# Nanobody mutations at the surface of a Pseudomonas HAD-superfamily hydrolase

The starting design was a 119-residue nanobody set against a largely helical face of a putative HAD-superfamily hydrolase from Pseudomonas.

Target sequence: MAIKAVFFDVGNTLMNFNYATLARCIPELQIEQLEKNGPPAWKKLNEVLEKARTEGAHVDVLRWLLKELLHELGQPALIEELIERTNTGSLWSSINHDAREAIGGLKAAGISTAVISNADGKVQELLEDNGWAGTFDFVIDSGLVGVSKPSVEIFNIGLDKAGLDASQVLYVGDLPAVDVYGAQAAGISPVLYDPHDQYDAHWCASTRHDRRAYHRITHMNQLVPLVSLLNG

Starting nanobody: EVQLVESGGGVVQPGGSLRLSCAASGSISSKTVRAWYRQAPGKQRELVALITPHGKTNSADSVKGRFTISRVNAKDTVYLQMNSLRPEDTALYYCYMLRLDPYYLRDYWGQGTLVTVSS

Modelled complex:
């Protein structure tokens, strides 16, 4: 069936984690080092999330990430201080302008756009405050609906709101354990957004048995051409 | 390895026309999406027009009715006919190709050709 809609994650897809926020709170941190260490930390978090899912464990994503980024400082109390001194808006304050351009292209091609995000109930406010007002047909926030990725249920809420079959939708996200796994379980074709090229051919080849089940882009400008190629 | 070579850029007055071309070198199949992107100073790169393997086209709203993309698969070449040019069309124009291999996407970019629309 033809692709009619693209659903997006927010974190590190539409809004990037802002390492400058951490550096402003902790004088000992150098933003250059945080930016260098960030992408590998997110990839390691994905492995932690895969293990946690198979073992039925919970991961506090923010605390885990801060521990990984700050472990060389040897000051565990800083993590709790950072959590108290920051919020979703300050941590997720870097707009992905390439995604904004790609979404403009999707809309011009008649493709609907929407959001499904694991968040704290305030992701629509975050999007509106950062120039995304009116962009998406709907925004699903796990904190408001009470279910989260990778559960099939949150994706089914999105399909119901869109009035579409799963085969008509792509889901774009950055974490395979959450975004790829969850979309596949719901019958939605995932598109892994991998701007740092950390999930190379080995990962893609080892986890795909059918090229229809999974796509990977390293830049958002590949997204409109991908939809066009799939729709022939 | 596929290489894309653009030609046809230049300086033109408002209301004028240009035709860009992009030849692909290397062994390619006709089952690709071909496209033109542009980037004006200080702006993000944006899609201008694309053409599917079966000849379906799509264009940005800002260029609809003025720009036409076409392809000649026997020559592995795509064209962008740009009519009624405006100063806001001034940009570096990039040829683009997307193909799907068995396991992941592969894309290719040209080096860009400059289009300047000025009095």
């Amino acid at each position: 069936m033809a692709i009619k809609a693209v659903f997006f994650d927010v974190g590190n897809t539409l809004m990037n984690f802002n390492y400058a926020t951490l550096a402003r709170c902790i004088p000992e941190l150098q933003i250059e080092q945080l930016e260098k260490n960030g992408p590998p930390a997110w990839k390691k978090l994905n492995e932690v999330l895969e293990k946690a899912r198979t073992e039925g464990a919970h991961v506090d994503v923010l605390r885990w990430l801060l521990k990984e980024l700050l472990h060389e400082l040897g000051q565990p109390a800083l993590i709790e201080e950072l959590i108290e001194r920051t919020n979703t808006g300050s941590l997720w304050s870097s707009i992905n302008h390439d995604a904004r351009e790609a979404i403009g292209g999707l809309k011009a091609a008649g493709i609907s756009t929407a959001v499904i995000s694991n968040a704290d109930g305030k992701v629509q406010e975050l999007l509106e405050d950062n120039g995304w007002a009116g962009t998406f047909d709907f925004v699903i926030d796990s904190g408001l609906v009470g279910v989260s990725k990778p559960s099939v249920e949150i994706f089914n809420i999105g399909l119901d709101k869109a009035g579409l079959d799963a085969s008509q939708v792509l889901y774009v996200g950055d974490l395979p354990a959450v975004d790829v796994y969850g979309a596949q379980a719901a019958g939605i074709s995932p598109v892994l957004y991998d701007p740092h090229d950390q999930y190379d051919a080995h990962w893609c080849a080892s986890t795909r048995h059918d090229r229809r089940a999974y796509h990977r882009i390293t830049h958002m400008n590949q997204l409109v051409p991908l939809v066009s190629l799939l729709n022939g | 390895e596929v290489q894309l070579v653009e030609s046809g850029g230049g300086v033109v007055q408002p209301g004028g026309s240009l035709r860009l071309s992009c030849a692909a070198s290397g062994s390619i199949s006709s089952k690709t999406v071909r496209a033109w992107y542009r980037q004006a100073p200080g702006k993000q790169r944006e899609l201008v027009a694309l053409i599917t393997p079966h000849g379906k086209t799509n264009s940005a709203d800002s260029v609809k009715g003025r720009f036409t993309i076409s392809r000649v698969n026997a020559k592995d070449t795509v064209y962008l006919q740009m009519n009624s040019l405006r100063p806001e069309d001034t940009a570096l124009y990039y040829c683009y190709m997307l193909r799907l291999d068995p396991y992941y996407l592969r894309d290719y970019w040209g080096q860009g050709t400059l289009v300047t629309v000025s009095s």

Residues are numbered sequentially along each chain, not by an antibody scheme. All structures and outcomes are computed predictions, untested by experiment.

The nanobody gripped the target's C-terminal helix. Its Val33, Leu47, Leu50, Pro53, Tyr96, Leu98 and Leu105 covered the mostly nonpolar stretch from target Val224 to Leu229. Nanobody Tyr37 and Thr52 hydrogen-bonded to the backbone of target Asn221 and Gly232, respectively, and nanobody Asp107 to target Gln222. Each candidate was made from the running best and compared with it.

## Asp101Glu

Asp101Glu, in CDR3, was predicted to leave binding about the same. Neither acidic side chain made steady contact with the target, which probably explains why the extra length mattered little. The starting design remained the running best.

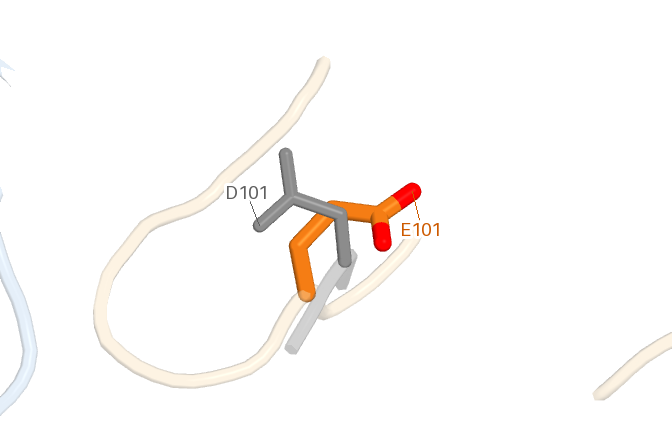
Asp101Glu, with the old side chain gray and the new one orange; target residues, blue in close-ups, are too distant to appear here. Dashes in these pictures mark polar contacts in a single prediction; some don't hold up in repeat predictions, and the text doesn't count them.

## Pro102Tyr + Leu105Arg

This CDR3 pair was predicted to destabilize the complex severely and was dropped. Pro102 had made no steady contact, while Leu105 had rested on target Leu226. The candidate could not be placed reliably on the target. Losing proline's restraint on the loop, or bringing a charge to a nonpolar contact, may have been responsible.

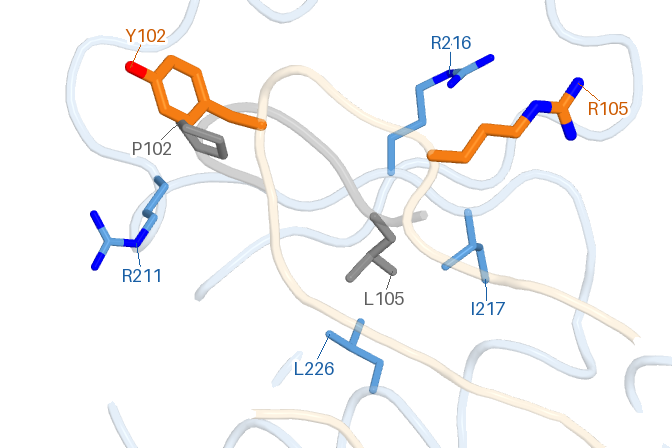
Pro102Tyr + Leu105Arg overlaid on the earlier pose, with target Arg211, Arg216, Ile217 and Leu226.

## Arg99Asp

Arg99Asp, a charge reversal in CDR3, was predicted to impair binding and was not kept. Arg99 had only grazed target Leu229. The aspartate made no steady contact, and neighboring Leu100 settled against that leucine. These small shifts did not explain the loss.

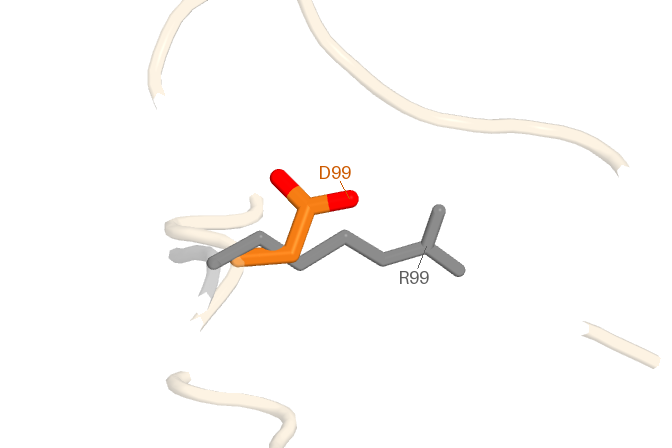
Arg99Asp, with no target residue near enough to be drawn.

## Lys31Asn + Tyr104Leu

Together, Lys31Asn in CDR1 and Tyr104Leu in CDR3 were predicted to improve binding, and the candidate became the running best. Position 31 brushed target Leu229 before and after, and leucine took over tyrosine's contact with target Ala201. A smaller aliphatic side chain may suit that alanine, but the contacts did not show which mutation helped.

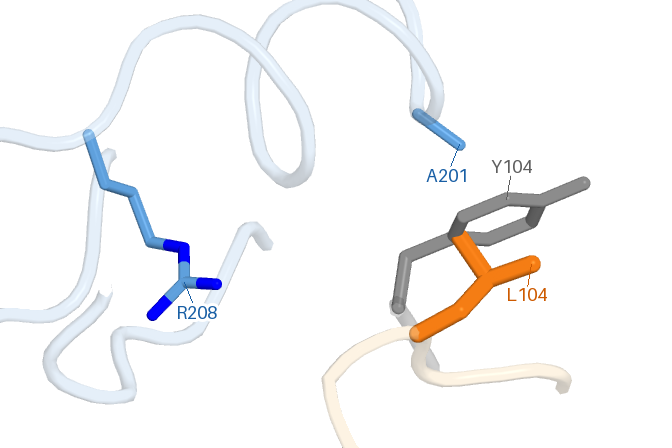
Tyr104Leu beside target Ala201 and Arg208.

## Asn58Val

The CDR2 mutation Asn58Val was predicted to stabilize the complex greatly and was carried forward. Asparagine had lain against target Ala109, whereas valine covered both Ala108 and Ala109. Nanobody Leu50 also gained contact with target Val224. Alanine side chains offer an amide no hydrogen-bond partner, so a compact nonpolar group probably matched this patch better.

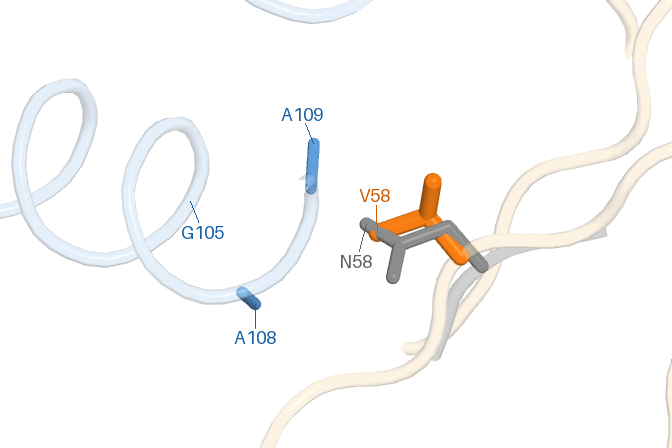
Asn58Val beside target Gly105, Ala108 and Ala109.

## Leu98Glu + Leu105Gly

A large predicted impairment of binding followed these CDR3 mutations, and both were discarded. Leu98 had sat on target Pro225 and Leu226, while Leu105 by now only skimmed the surface around target Leu226. No dependable binding arrangement emerged. Burying a carboxylate on a nonpolar helix face is a plausible cause, though glycine may also have loosened the loop.

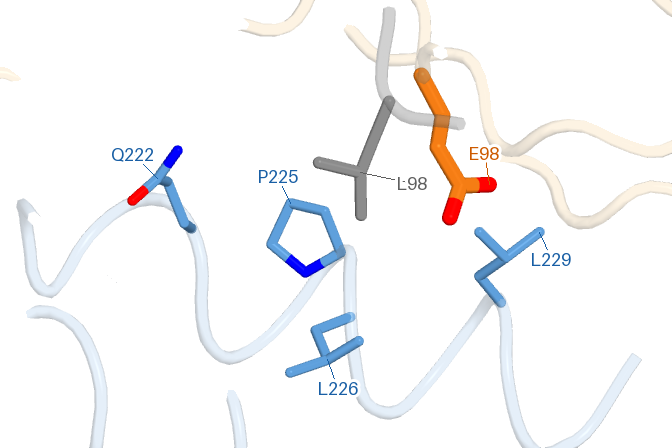
Leu98Glu overlaid on the earlier pose, with target Gln222, Pro225, Leu226 and Leu229.

## Thr52Leu

Thr52Leu, in CDR2, was predicted to destabilize the complex greatly and was set aside. Threonine had nestled against target Ser228 and Gly232, hydrogen-bonding to the backbone of the latter. With leucine, the nanobody's position became uncertain. The larger side chain, which lacks a hydroxyl, probably suited this polar chain end poorly.

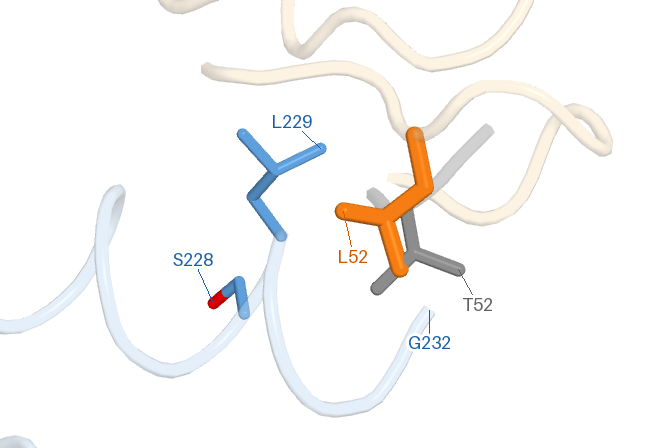
Thr52Leu beside target Ser228, Leu229 and Gly232.

## Val33Ala + Leu105Val

Shortening these side chains, in CDR1 and CDR3 respectively, was predicted to improve binding and gave a new running best. Alanine kept valine's contact with target Pro225 but gave up Ser228 and Leu229, and position 105 remained only lightly engaged. Elsewhere, nanobody Leu98 reached target Gln222, and Leu100 gained target Leu226 and Leu230. The reduced bulk may have let CDR3 settle closer, although neither mutation was tested alone.

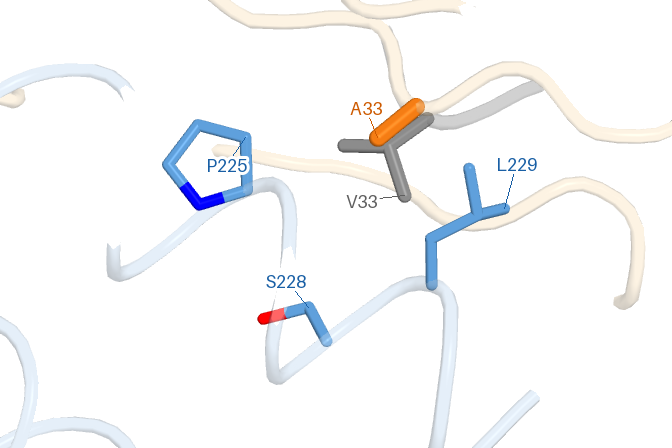
Val33Ala beside target Pro225, Ser228 and Leu229.

## Asn31Lys + Val58Ile

Restoring lysine in CDR1 while enlarging position 58 in CDR2 was predicted to impair binding, so the running best stood. Position 31 still grazed target Leu229, and isoleucine covered the same target alanines as valine. However, nanobody Gln44 lost a hydrogen bond to target Asp98, and Leu100 left target Leu230. The extra methyl group may have nudged the nanobody, or the lysine may have been less favorable.

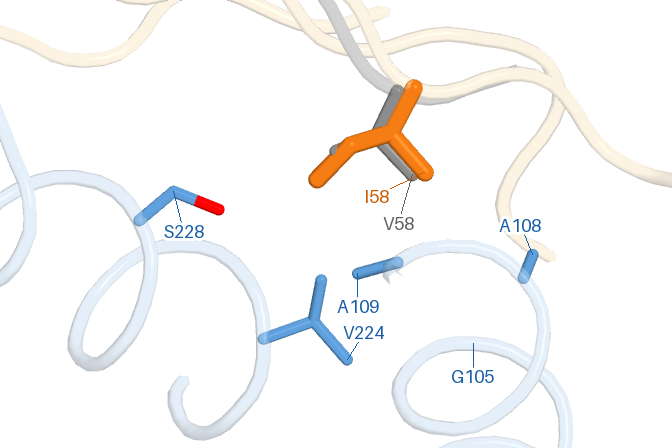
Val58Ile among target Gly105, Ala108, Ala109, Val224 and Ser228.

## Tyr103Arg + Leu104Met

Binding was predicted to be impaired by this CDR3 pair, which was not retained. Tyr103 had lain across target Ala205, Ala213, Tyr214 and His215, with its backbone hydrogen-bonded to His215. Arginine merely brushed target Ala205 and Arg211. Methionine kept target Ala201 but lost Leu104's contact with Ala205, and nanobody Leu100 left target Leu226 and Leu230. The loop appeared to lose its seat, perhaps because a flexible cation substituted poorly for a flat ring.

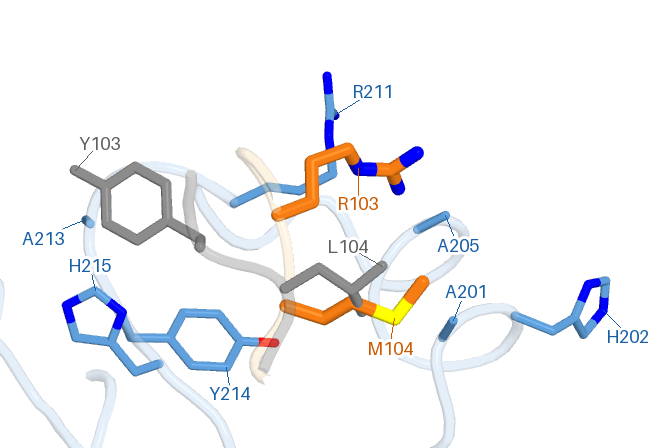
Tyr103Arg + Leu104Met with target residues including Ala201, Ala205, Arg211 and His215.

## Leu100Asn + Leu104Phe

These CDR3 mutations were predicted to impair binding severely and were dropped. Leu100 had fitted among target His215, Leu226, Leu229 and Leu230. Asparagine hydrogen-bonded to His215 but, of the leucines, retained only Leu226. Phenylalanine kept target Ala201 and traded Ala205 for Asp200, Cys204 and Arg216. Nanobody Val105 gained a backbone hydrogen bond with target Arg216, while Tyr37 lost its bond to target Asn221. The new contacts apparently could not offset the lost nonpolar burial and framework anchoring.

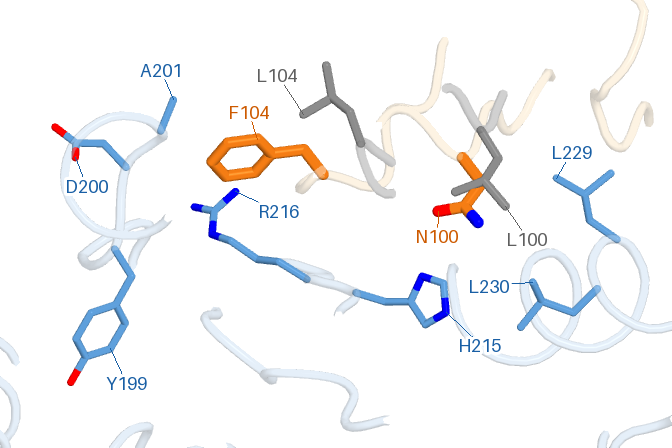
Leu100Asn + Leu104Phe with target residues including Ala201, His215, Arg216, Leu229 and Leu230.

## Thr32Ile + Ser59Asn

Predicted binding was essentially unchanged by Thr32Ile in CDR1 and Ser59Asn in CDR2, and neither was adopted. Before and after, these positions only skimmed target Leu229 and Ala108, respectively, suggesting a tolerant rim. Nanobody Leu100 lost target Leu230 and Tyr103 lost its hydrogen bond to target His215, without evident cost.

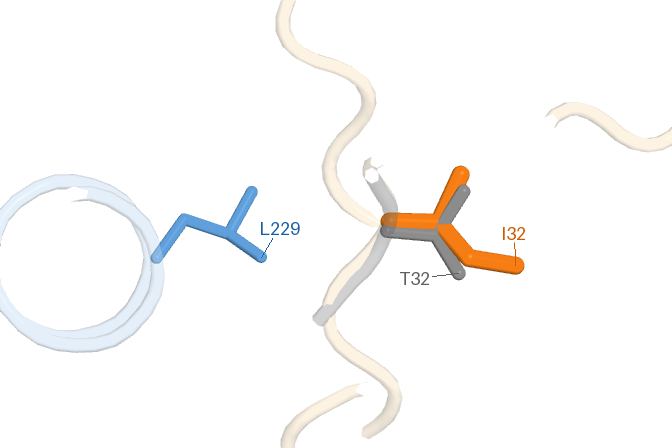
Thr32Ile beside target Leu229.

## Ala33Ile + Tyr103Pro

This combination of CDR1 and CDR3 mutations was predicted to destabilize the complex greatly and was discarded. Isoleucine met target Leu229 in place of Pro225. Proline gave up all of Tyr103's contacts and just grazed target Cys204. The whole nanobody shifted, pulling its Leu47 off target Val224 and its Thr52 off target Ser228. Crowding at position 33 could have contributed, as could proline's lack of an aromatic ring and backbone NH.

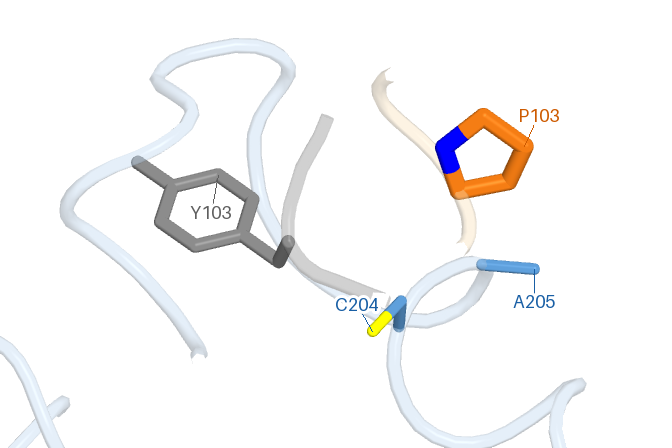
Tyr103Pro, with the earlier nanobody overlaid on the new pose beside target Cys204 and Ala205.

## Leu100Phe + Arg106Lys

The candidate carrying these CDR3 mutations was predicted to impair binding greatly and went no further. Phenylalanine reached the same target residues as leucine, and lysine lost arginine's faint contact with target His202. Elsewhere, nanobody Ala33 left target Pro225, Leu98 left target Gln222, and Gln44 lost its bond to target Asp98. The rigid ring may have propped the interface open, though its effect was not isolated.

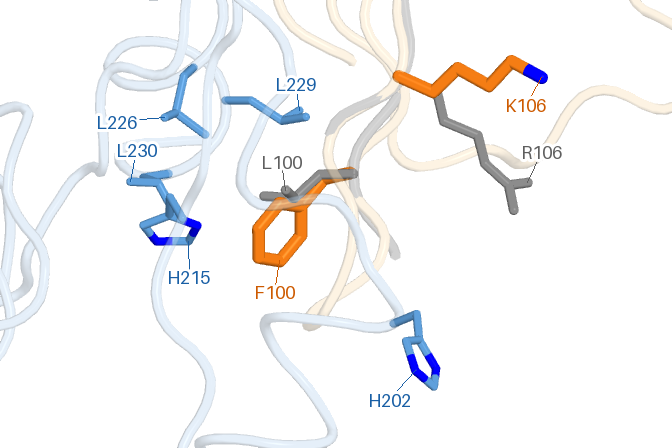
Leu100Phe + Arg106Lys with target His202, His215, Leu226, Leu229 and Leu230.

## Tyr96Val + Tyr103Met

Replacing both tyrosines in CDR3 was predicted to destabilize the complex severely, and the running best was kept. Tyr96 had rested on target Pro225, and Tyr103 on target Ala205 and Ala213 through His215. The candidate had no well-defined placement. Aromatic rings pack well on proline and across shallow surfaces, so either loss could have mattered.

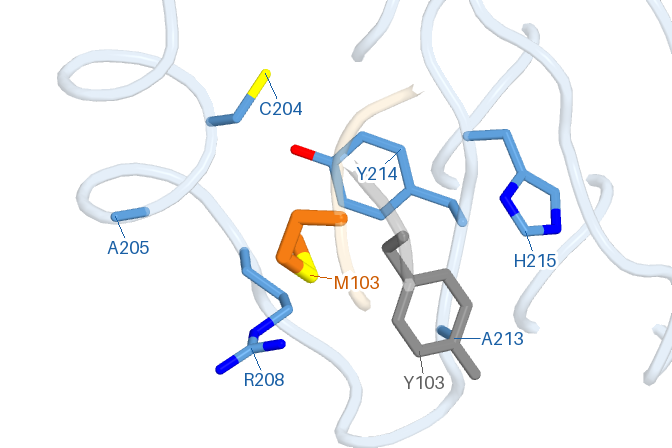
Tyr103Met with target residues including Ala205, Ala213, Tyr214 and His215.

## Leu100Tyr

On its own, Leu100Tyr in CDR3 was predicted to impair binding and was not adopted. Tyrosine preserved leucine's contacts and added a hydrogen bond to target His215. However, nanobody Tyr103 lost its backbone bond to that histidine, and Leu104 lifted off target Ala201 and Ala205. The larger side chain seemed to fit only by displacing the rest of the loop.

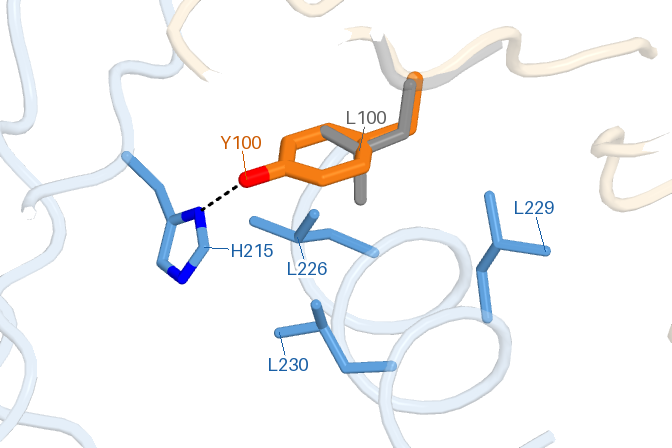
Leu100Tyr among target His215, Leu226, Leu229 and Leu230.

## Leu100Phe + Asp107Gly

Severe destabilization of the complex was predicted for this CDR3 pair, and it was dropped. Leu100 had occupied the target's leucine cluster, and Asp107 had hydrogen-bonded to target Gln222. No convincing bound arrangement was found. Glycine cannot make that side-chain bond, which may have compounded a poor fit of the aromatic ring.

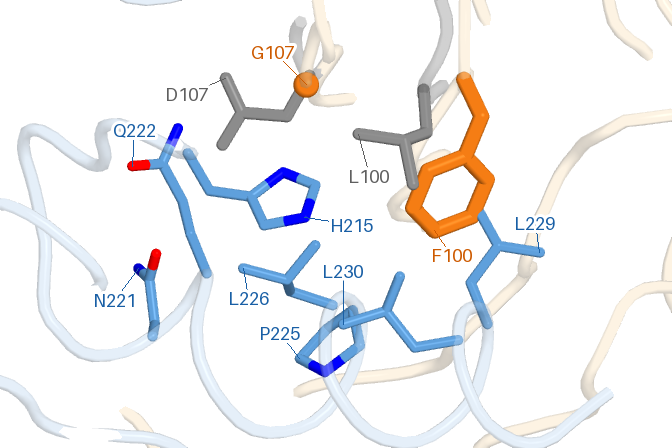
Leu100Phe + Asp107Gly overlaid on the earlier pose, with target residues including Gln222, Leu226 and Leu230.

## The resulting design

The best design overall carried Lys31Asn + Val33Ala + Asn58Val + Tyr104Leu + Leu105Val. Its interface was confidently modelled, and it was predicted to improve binding greatly over the start.

Final nanobody: EVQLVESGGGVVQPGGSLRLSCAASGSISSNTARAWYRQAPGKQRELVALITPHGKTVSADSVKGRFTISRVNAKDTVYLQMNSLRPEDTALYYCYMLRLDPYLVRDYWGQGTLVTVSS

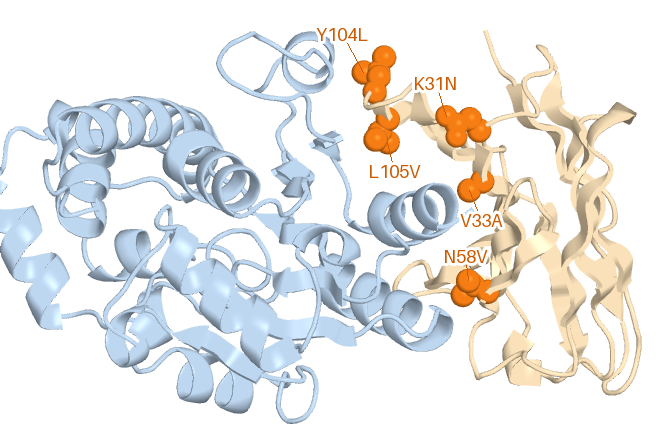
The final complex, with the target pale blue, the nanobody pale orange and the mutated side chains as orange spheres.

## What the predictions favor against this target

The predictions favor close, mostly nonpolar coverage of the target's C-terminal helix. Nanobody Tyr96 and Leu98 sit on target Pro225, and Leu100 fits among target Leu226, Leu229 and Leu230. On the flanks, valine at nanobody position 58 suits target Ala108 and Ala109, the clearest gain from a single mutation. Tyr103 spans target Ala205 and Ala213 through His215, with Leu104 on target Ala201 and Ala205. Small side chains at nanobody positions 33 and 105 were favored as a pair.

Polar anchors border this core: nanobody Thr52 to target Gly232, Asp107 to target Gln222, and framework Tyr37 and Gln44 to target Asn221 and Asp98. Of these, only Thr52 was mutated alone.

The predictions argue against leucine at nanobody position 52, aspartate at 99, and aromatic or polar replacements for Leu100, even ones that add a hydrogen bond. Paired mutations also suggest avoiding charge at position 98, bulk at 33, and the loss of Tyr96, Tyr103 or Asp107, although their individual effects remain unresolved.